# Computational notebook: a 90-residue minibinder against Nematocida MAD1

The target is the spindle assembly checkpoint component MAD1 from Nematocida, possibly a single domain of it. MAD1 helps delay chromosome separation until chromosomes are properly attached to the spindle.

Target sequence: MDRREIDELNKKMSSTIDLVGNIFGYEVKLIGNNRLAIRSLYAFDEDDVFIITVTKNGMQLDMNDYLKKFEKERKLYLDGAKSLGAFLSAVTLSLFEKNTFQ

Starting binder sequence: GPGNVALARRLAREQDDPDSKLAFETAAEVLDRARDPAISREAARLFRKARAAAEELKQAPPGDFQRRSQSQFYIGKSIKLLGELRAELN

Predicted structure:
Amino acid sequence: MDRREIDELNKKMSSTIDLVGNIFGYEVKLIGNNRLAIRSLYAFDEDDVFIITVTKNGMQLDMNDYLKKFEKERKLYLDGAKSLGAFLSAVTLSLFEKNTFQ
Amino acid sequence: GPGNVALARRLAREQDDPDSKLAFETAAEVLDRARDPAISREAARLFRKARAAAEELKQAPPGDFQRRSQSQFYIGKSIKLLGELRAELN
């Protein structure tokens, strides 16, 4: 695979990631070899980001300052339901609830 | 400063979108009344975010629901936070 083919594949992959992110309402960026920065499209400040670390045991959310703001959602959907997908959806709903009519 | 207040008032008069107009009017009020530099800095920050979101809303095609939704959300959030700063002036 030559450089033009590699560049074209990378562009297609980046576009696909962007489209999938838009569908689910999250931006996803790879940082380093085993970490993802994921950010709700409805996050207001630039530091409002979740960090996922990928290990041999799976994917884990790093307990950063932003994640600490979502204690209710963590207890229900990470601790209880053990579902990252449910947690991320609940975050988006919580952002709308706190913003739209208060 | 006085330049930011005048700019916010002018931009508010120029907006067709009611929420953009409200964000800029609220920003102008807070910037005009604030005596605490921290409140002034935060109001200026929120005004810049509201300006960027209002411009993005104007540029987003009618069918681009995500881009429009995100812009409208940021304008709404700016209104809420500016309102909280305004409440601190009392």

The site joins a loop running from the target's Leu41 to Asp45 with Asn22 and the C-terminal stretch around Phe96 to Asn99. It is largely greasy and aromatic (Leu41, Tyr42, Phe44, Phe96), with polar asparagines and one acid, Asp45, at its edges. The binder covers it with helix 3, helix 4 and the loop between them. All structures and binding outcomes here are computed, and none has been tested by experiment.

## 1. Arg45Val and Leu46Lys

Both replacements were on the binder's helix 3. Arg45 formed a salt bridge with the target's Asp45, and its neighbor Leu46 rested against Phe44. Valine removed the positive charge, while lysine put one in place of a greasy side chain.

The Arg45Val, Leu46Lys variant should bind the target far less tightly than the working design, which stayed unchanged. The model gave no reliable placement, so new contacts could not be read. A likely reason is that the pair lost both the charge match to Asp45 and the nonpolar match to Phe44.

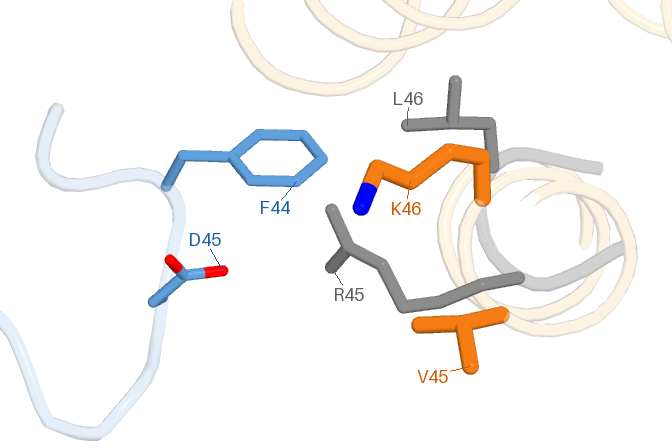
Close-up of Arg45Val and Leu46Lys near the target's Phe44 and Asp45, with old side chains gray, new ones orange and target residues blue. These views use one predicted model apiece and draw its polar contacts as dashes; a bond that most other predictions lack is treated as absent in the text.

## 2. Gln66Asn and Tyr74Phe

Gln66, in the loop before helix 4, hydrogen-bonded to the backbone of Asn22 and to Tyr42, and touched Leu41. Tyr74, on helix 4, hydrogen-bonded to the backbone of Leu41 and Ala43 while its ring lay against Tyr42 and Phe44. Asparagine is a shorter amide; phenylalanine is tyrosine without the hydroxyl.

Applied to the working design, the pair was predicted to favor binding, and it was carried forward. Asn66 kept the bond to Asn22's backbone and added one to its side chain, but lost Tyr42. Phe74 gave up its hydrogen bonds and packed against Tyr42, Ala43 and Phe44. Probably a purely nonpolar ring suits this greasy pocket, though the two effects were not separated.

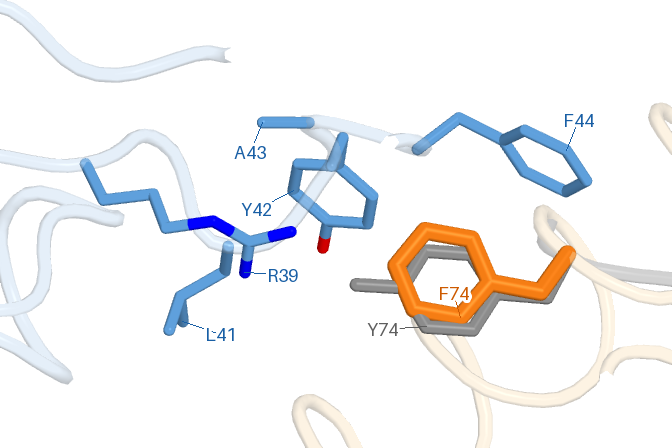
Close-up of Tyr74Phe with the target's Arg39, Leu41, Tyr42, Ala43 and Phe44.

## 3. Ser69Asn and Leu81Phe

Both positions lie on helix 4. Ser69 hydrogen-bonded to Tyr42 and packed against it; Leu81, farther along, covered part of Phe44. The replacements brought a larger polar group and a larger, aromatic one.

Ser69Asn with Leu81Phe was expected to weaken binding, so the working design stood. Asn69 kept its hydrogen bond but lost the packing, and Phe81 still met Phe44. Elsewhere, Asn66 lost its bond to Asn22's backbone, and Phe73 lost contact with Leu95 and Asn99. The added bulk may have shifted the helix slightly.

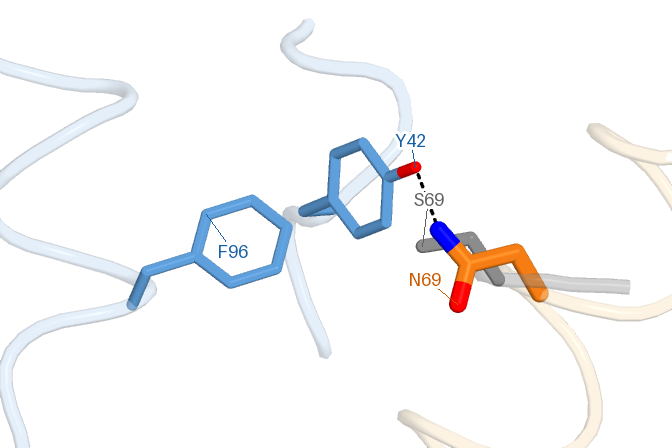
Close-up of Ser69Asn with the target's Tyr42 and Phe96.

## 4. Phe73Trp and Phe74Lys

These neighbors on helix 4 both faced the target. Phe73 lay against Tyr42, Leu95, Phe96 and Asn99, and Phe74 against Tyr42, Ala43 and Phe44. Tryptophan enlarged the first ring; lysine replaced the second with a charged chain.

The Phe73Trp, Phe74Lys variant should bind the target far less tightly than the working design, which was kept. No dependable pose emerged. Placing a charge among Tyr42, Ala43 and Phe44 is a plausible cause, but the tryptophan cannot be cleared of blame.

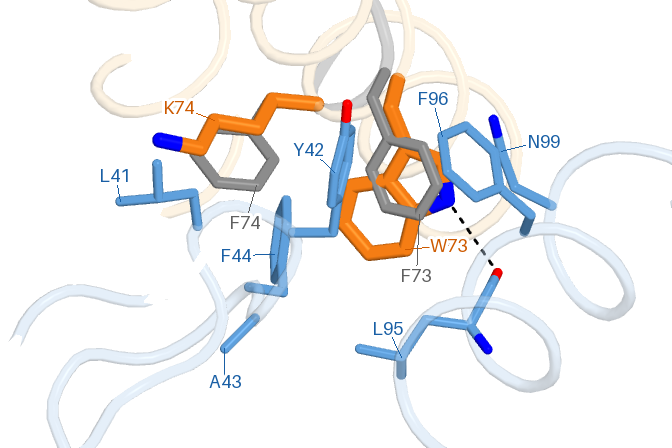
Close-up of Phe73Trp and Phe74Lys with the target's Leu41, Tyr42, Ala43, Phe44, Leu95, Phe96 and Asn99.

## 5. Leu46Glu and Phe73Leu

Leu46 on helix 3 again began against Phe44, and Phe73 on helix 4 against Tyr42, Leu95, Phe96 and Asn99. Glutamate introduced a negative charge at the first position. Leucine kept the second greasy but removed its ring.

Applied to the working design, this pair was predicted to disfavor binding strongly, and it was not carried forward. The binder could not be placed with confidence. Glutamate suits Phe44 poorly, since a charged group gains little there; what leucine contributed is unknown.

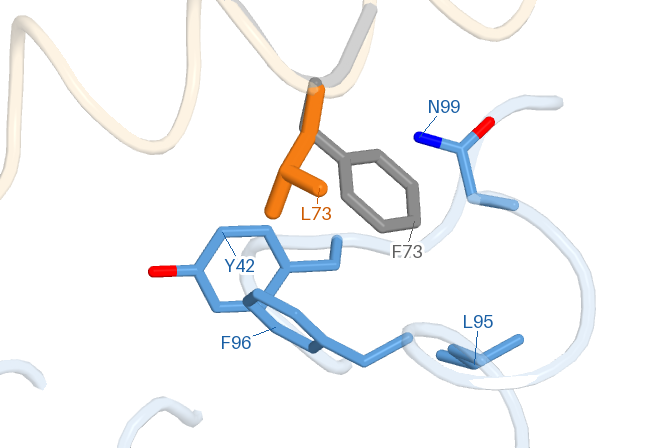
Close-up of Phe73Leu, laid onto the earlier design's pose, with the target's Tyr42, Leu95, Phe96 and Asn99.

## 6. Arg45His and Lys77Met

Arg45 held its salt bridge to the target's Asp45. Lys77, on helix 4, packed along Phe44 and Asn99, and its own backbone hydrogen-bonded to Asn99. Histidine offered a weaker, often absent positive charge, and methionine an uncharged, flexible chain.

Arg45His with Lys77Met was expected to weaken binding greatly, leaving the working design in place. The predicted complex was too uncertain to show new contacts. Loss of a dependable positive charge opposite Asp45 may be part of the reason.

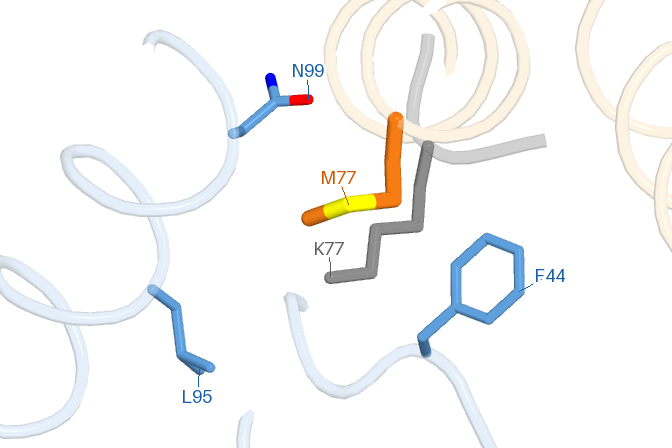
Close-up of Lys77Met with the target's Phe44, Leu95 and Asn99.

## 7. Asn66Thr, Gln70Glu and Gly76Gln

Asn66 bonded to both the backbone and side chain of Asn22 and touched Leu41. Gln70, on helix 4, hydrogen-bonded to Leu41's backbone and packed on that residue. Gly76, farther along the helix, only grazed Asn99. The replacements shortened the loop side chain, gave position 70 a negative charge and gave position 76 a long amide.

The Asn66Thr, Gln70Glu, Gly76Gln variant should bind the target far less tightly than the working design, which remained. Its pose was unreliable. Threonine lacks the amide that paired with Asn22, and a charge is a poor partner for Leu41, but the three effects cannot be divided.

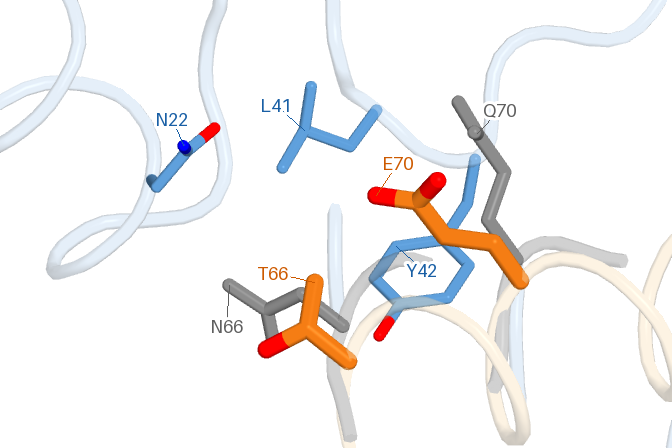
Close-up of Asn66Thr and Gln70Glu with the target's Asn22, Leu41 and Tyr42.

## 8. Phe74His and Lys77Arg

Phe74 filled the space beside Tyr42, Ala43 and Phe44. Lys77 lay along Phe44 and Asn99, with a backbone hydrogen bond to the latter. Histidine kept a ring but made it polar; arginine kept the positive charge on a bulkier group.

Applied to the working design, the pair was predicted to disfavor binding strongly, and it was set aside. Here the contacts were visible. His74 bonded to Leu41's backbone but touched only Tyr42, losing Ala43 and Phe44. Arg77 kept its old contacts and added a bond to Lys98's backbone. Gln70 gained Tyr42 but lost its bond to Leu41's backbone, and Ser69 lost its bond to Tyr42. The polar ring probably paid for one hydrogen bond with too much greasy contact.

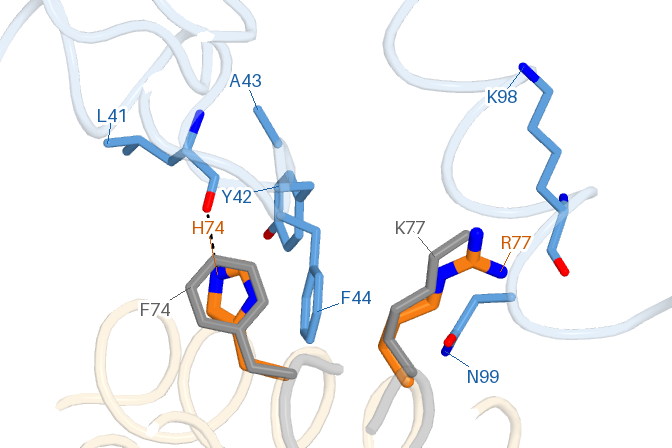
Close-up of Phe74His and Lys77Arg with the target's Leu41, Tyr42, Ala43, Phe44, Lys98 and Asn99.

## 9. Lys49Tyr and Phe74Ile

Lys49, on helix 3, packed on Phe44 and hydrogen-bonded to its backbone. Phe74 approached the same loop from helix 4. Tyrosine traded a charged chain for an aromatic one, and isoleucine traded a flat ring for a branched chain.

Lys49Tyr with Phe74Ile was expected to weaken binding, and the working design was retained. Tyr49 still packed on Phe44 but lost the backbone bond. Ile74 touched only Phe44, no longer Tyr42 or Ala43. The smaller contact at position 74 and the missing bond at 49 both fit the result.

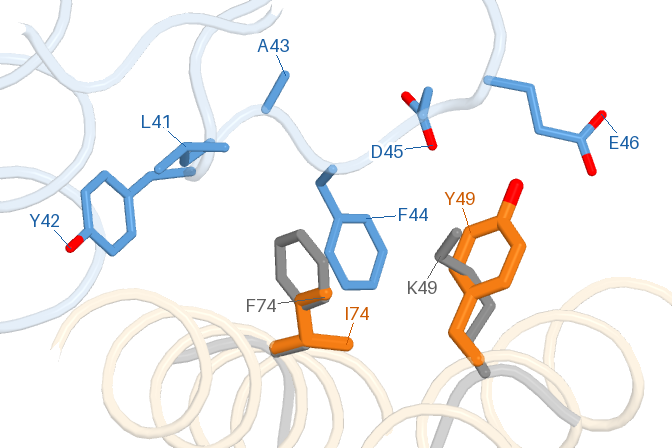
Close-up of Lys49Tyr and Phe74Ile with the target's Leu41, Tyr42, Ala43, Phe44, Asp45 and Glu46.

## 10. Lys49Tyr and Gln70Asp

The tyrosine at position 49 was tried again, where lysine reached Phe44 and its backbone. This time it came with aspartate at position 70, where glutamine packed on Leu41 and bonded to its backbone.

The Lys49Tyr, Gln70Asp variant should bind the target far less tightly than the working design, which did not change. No trustworthy pose was obtained. Aspartate is both shorter and negatively charged, so it probably serves Leu41 poorly.

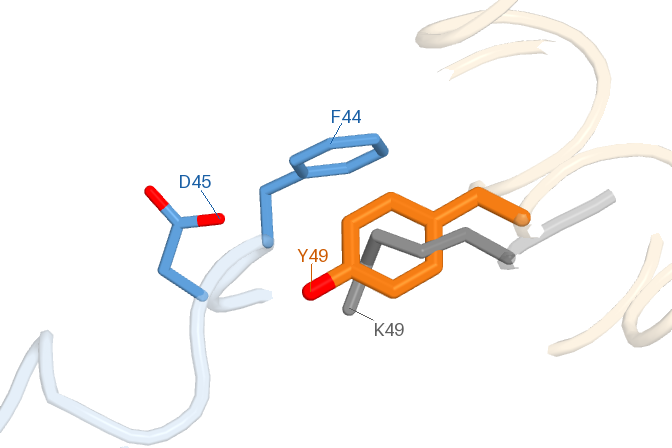
Close-up of Lys49Tyr with the target's Phe44 and Asp45.

## 11. Gln70Val and Gly76Gln

Gln70 still bonded to Leu41's backbone and packed on its side chain, while Gly76 grazed Asn99. Valine gave up all hydrogen bonding at position 70 for a compact greasy surface. Position 76 again received glutamine.

Applied to the working design, the pair was predicted to favor binding, and both replacements were carried forward. Val70 packed on Leu41 and Tyr42; Gln76 still only grazed Asn99. The likeliest gain is the nonpolar match at position 70, although glutamine's share was not isolated.

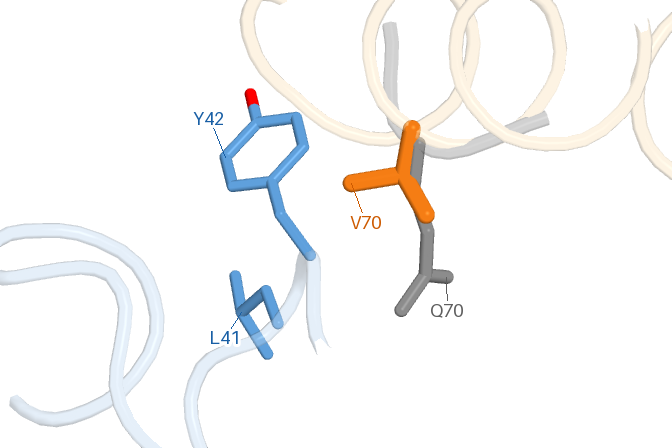
Close-up of Gln70Val with the target's Leu41 and Tyr42.

## 12. Leu46Tyr, Ser69Ala and Lys77Glu

Leu46 packed on Phe44, Ser69 bonded to and packed on Tyr42, and Lys77 now rested on Phe44 alone. The replacements enlarged position 46, removed the hydroxyl at 69 and reversed the charge at 77.

Leu46Tyr, Ser69Ala and Lys77Glu together were expected to weaken binding greatly, so the working design held. Tyr46 and Glu77 both still packed on Phe44, but Ala69 made only slight contact with Tyr42. Asn66 lost its touch on Asn22's side chain, and Phe73 its backbone bond to Asn99. Losing the serine hydroxyl removed one polar link; the rest of the drop has no single clear source.

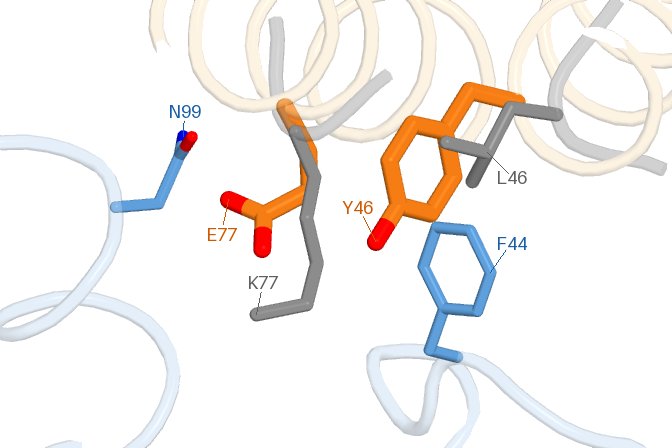
Close-up of Leu46Tyr and Lys77Glu with the target's Phe44 and Asn99.

## 13. Phe73Tyr and Lys77Ile

Phe73 packed on Tyr42, Leu95, Phe96 and Asn99, and its backbone bonded to Asn99. Lys77 lay on Phe44. Tyrosine added a hydroxyl to the ring, and isoleucine removed the charge from the second position.

The Phe73Tyr, Lys77Ile variant should bind the target far less tightly than the working design, which was kept. The pose was not dependable. A hydroxyl may sit badly in this mostly greasy pocket, but the contacts do not settle which replacement did the harm.

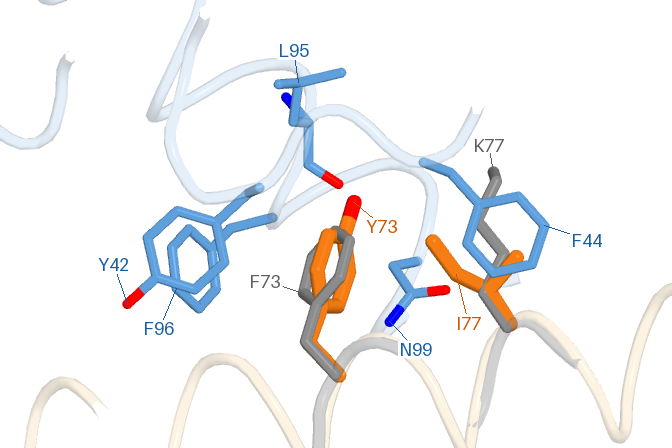
Close-up of Phe73Tyr and Lys77Ile, laid onto the earlier design's pose, with the target's Tyr42, Phe44, Leu95, Phe96 and Asn99.

## 14. Arg45Lys, Phe74Leu and Leu81Glu

Arg45 paired with Asp45, Phe74 packed on Tyr42, Ala43 and Phe44, and Leu81 covered Phe44. Lysine preserved the charge, leucine removed a ring, and glutamate put a charge at the far end of the contact.

Applied to the working design, this trio was predicted to disfavor binding strongly, and it was dropped. Lys45 kept the salt bridge and Glu81 still met Phe44, but Leu74 merely skimmed the loop. Asn66 and Ser69 also lost hydrogen bonds to Asn22's side chain and Tyr42. The weakened packing at 74 is the most visible loss.

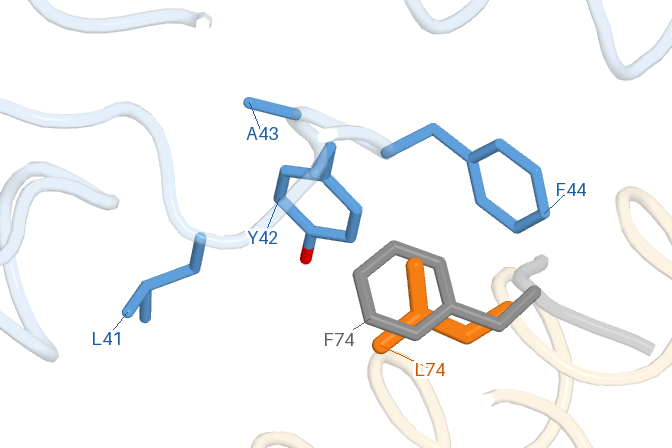
Close-up of Phe74Leu with the target's Leu41, Tyr42, Ala43 and Phe44.

## 15. Asn66Tyr, Ser69Met and Phe74Val

Asn66 gripped Asn22 through two hydrogen bonds, Ser69 bonded to Tyr42, and Phe74 packed on the Tyr42 to Phe44 stretch. The first two replacements were much bulkier, the third smaller.

Asn66Tyr, Ser69Met and Phe74Val together were expected to weaken binding greatly, and the working design stayed. No reliable pose was found. The trio removed the small polar groups facing Asn22 and Tyr42 as well as the ring at 74, any of which could matter.

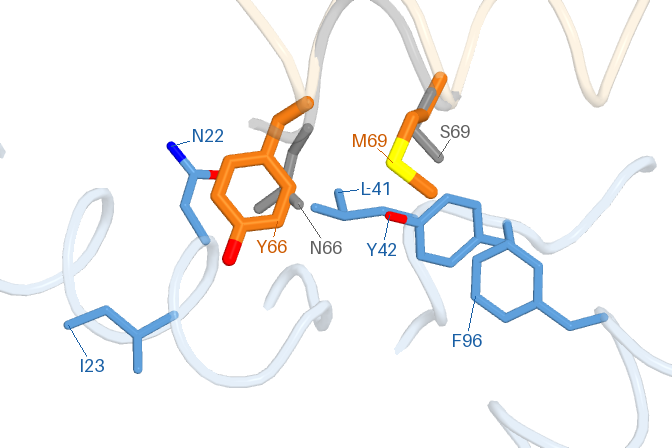
Close-up of Asn66Tyr and Ser69Met with the target's Asn22, Ile23, Leu41, Tyr42 and Phe96.

## 16. Leu46Asp, Phe74Leu and Gln76Met

Leu46 packed on Phe44, Phe74 on Tyr42, Ala43 and Phe44, and Gln76 brushed Asn99. Aspartate brought a short, charged group, leucine again replaced the ring, and methionine replaced the amide.

The Leu46Asp, Phe74Leu, Gln76Met variant should bind the target far less tightly than the working design, which remained. Asp46 hardly reached Phe44, Leu74 kept only Phe44, and Met76 found no lasting partner. Asn66 also lost its bond to Asn22's side chain. Reduced nonpolar contact around Phe44 probably explains much of this.

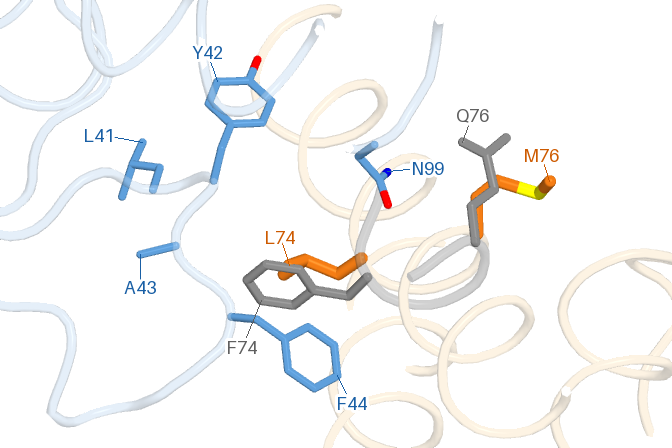
Close-up of Phe74Leu and Gln76Met with the target's Leu41, Tyr42, Ala43, Phe44 and Asn99.

## 17. Asn66Ala, Phe74Leu and Lys80Arg

Asn66 held Asn22, Phe74 packed on the loop, and Lys80, late in helix 4, hydrogen-bonded to Lys98's backbone. Alanine stripped the amide from 66, leucine took the ring from 74, and arginine kept the charge at 80.

Applied to the working design, the trio was predicted to disfavor binding strongly, and it was not adopted. Ala66 scarcely met Asn22, Leu74 touched only Phe44, and Arg80 lost its bond and just grazed Asn99. Alanine cannot replace the amide's hydrogen bonds, a likely part of the loss.

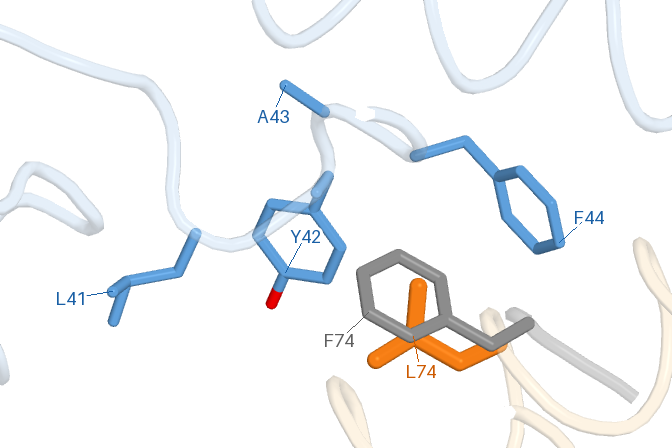
Close-up of Phe74Leu with the target's Leu41, Tyr42, Ala43 and Phe44.

## 18. Gly1Ser, Phe73Val and Gly83Met

Gly1, at the start of the chain, and Gly83, late in helix 4, had no steady contact with the target. Phe73 packed on Tyr42, Leu95, Phe96 and Asn99, with a backbone bond to Asn99. Valine replaced its ring with a small, branched greasy group.

Gly1Ser, Phe73Val and Gly83Met together were expected to improve binding, and all three were carried forward. Ser1 and Met83 still made no steady contact. Val73 packed on Tyr42, Phe96 and Thr100, while Gln76 now reached Thr100 and Phe101's backbone, and Lys77 gained a backbone-to-backbone bond with Asn99. The smaller side chain may have let helix 4 settle closer to the C-terminal stretch.

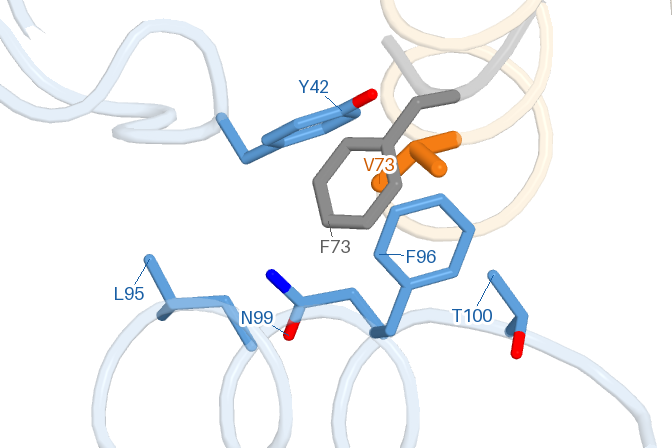
Close-up of Phe73Val with the target's Tyr42, Leu95, Phe96, Asn99 and Thr100.

## The final working design

The last variant was the best overall, predicted to bind far more tightly than the starting design, with a confidently modelled interface.

Final binder sequence: SPGNVALARRLAREQDDPDSKLAFETAAEVLDRARDPAISREAARLFRKARAAAEELKQAPPGDFNRRSVSQVFIQKSIKLLMELRAELN

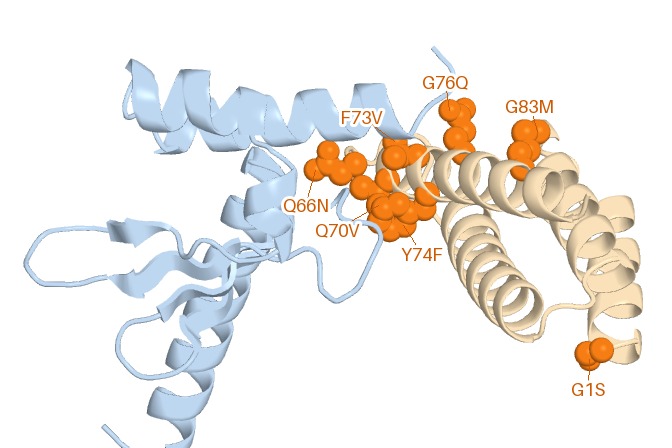
The whole final complex, with the target pale blue, the binder pale orange and the side chains that differ from the start shown as orange spheres.

## What this target wants from a binder

Every variant combined replacements, so these lessons are what the predictions favor, not isolated effects.

The center of the interface is greasy. Position 74 should carry phenylalanine against Tyr42, Ala43 and Phe44; every variant with lysine, histidine, isoleucine, leucine or valine there fared worse. Position 70 favors valine against Leu41 and Tyr42, and acids there are best avoided. Position 73 favors valine; tryptophan, leucine and tyrosine all appeared in losing variants, so greasiness alone is not a sufficient guide. Leu46 and Leu81 are best kept against Phe44.

The rim is polar and specific. Asn66 suits Asn22, and Ser69 suits Tyr42. Arg45 pairs with Asp45, though Lys45 kept that bridge in a losing variant. Lys49, Lys77 and Lys80 reach backbone or side-chain partners around Phe44 and the C-terminal stretch, where Gln76 also helps in the final model. The predictions advise against charges facing Phe44 or Leu41, and against giving up the polar groups that hold Asn22 and Tyr42.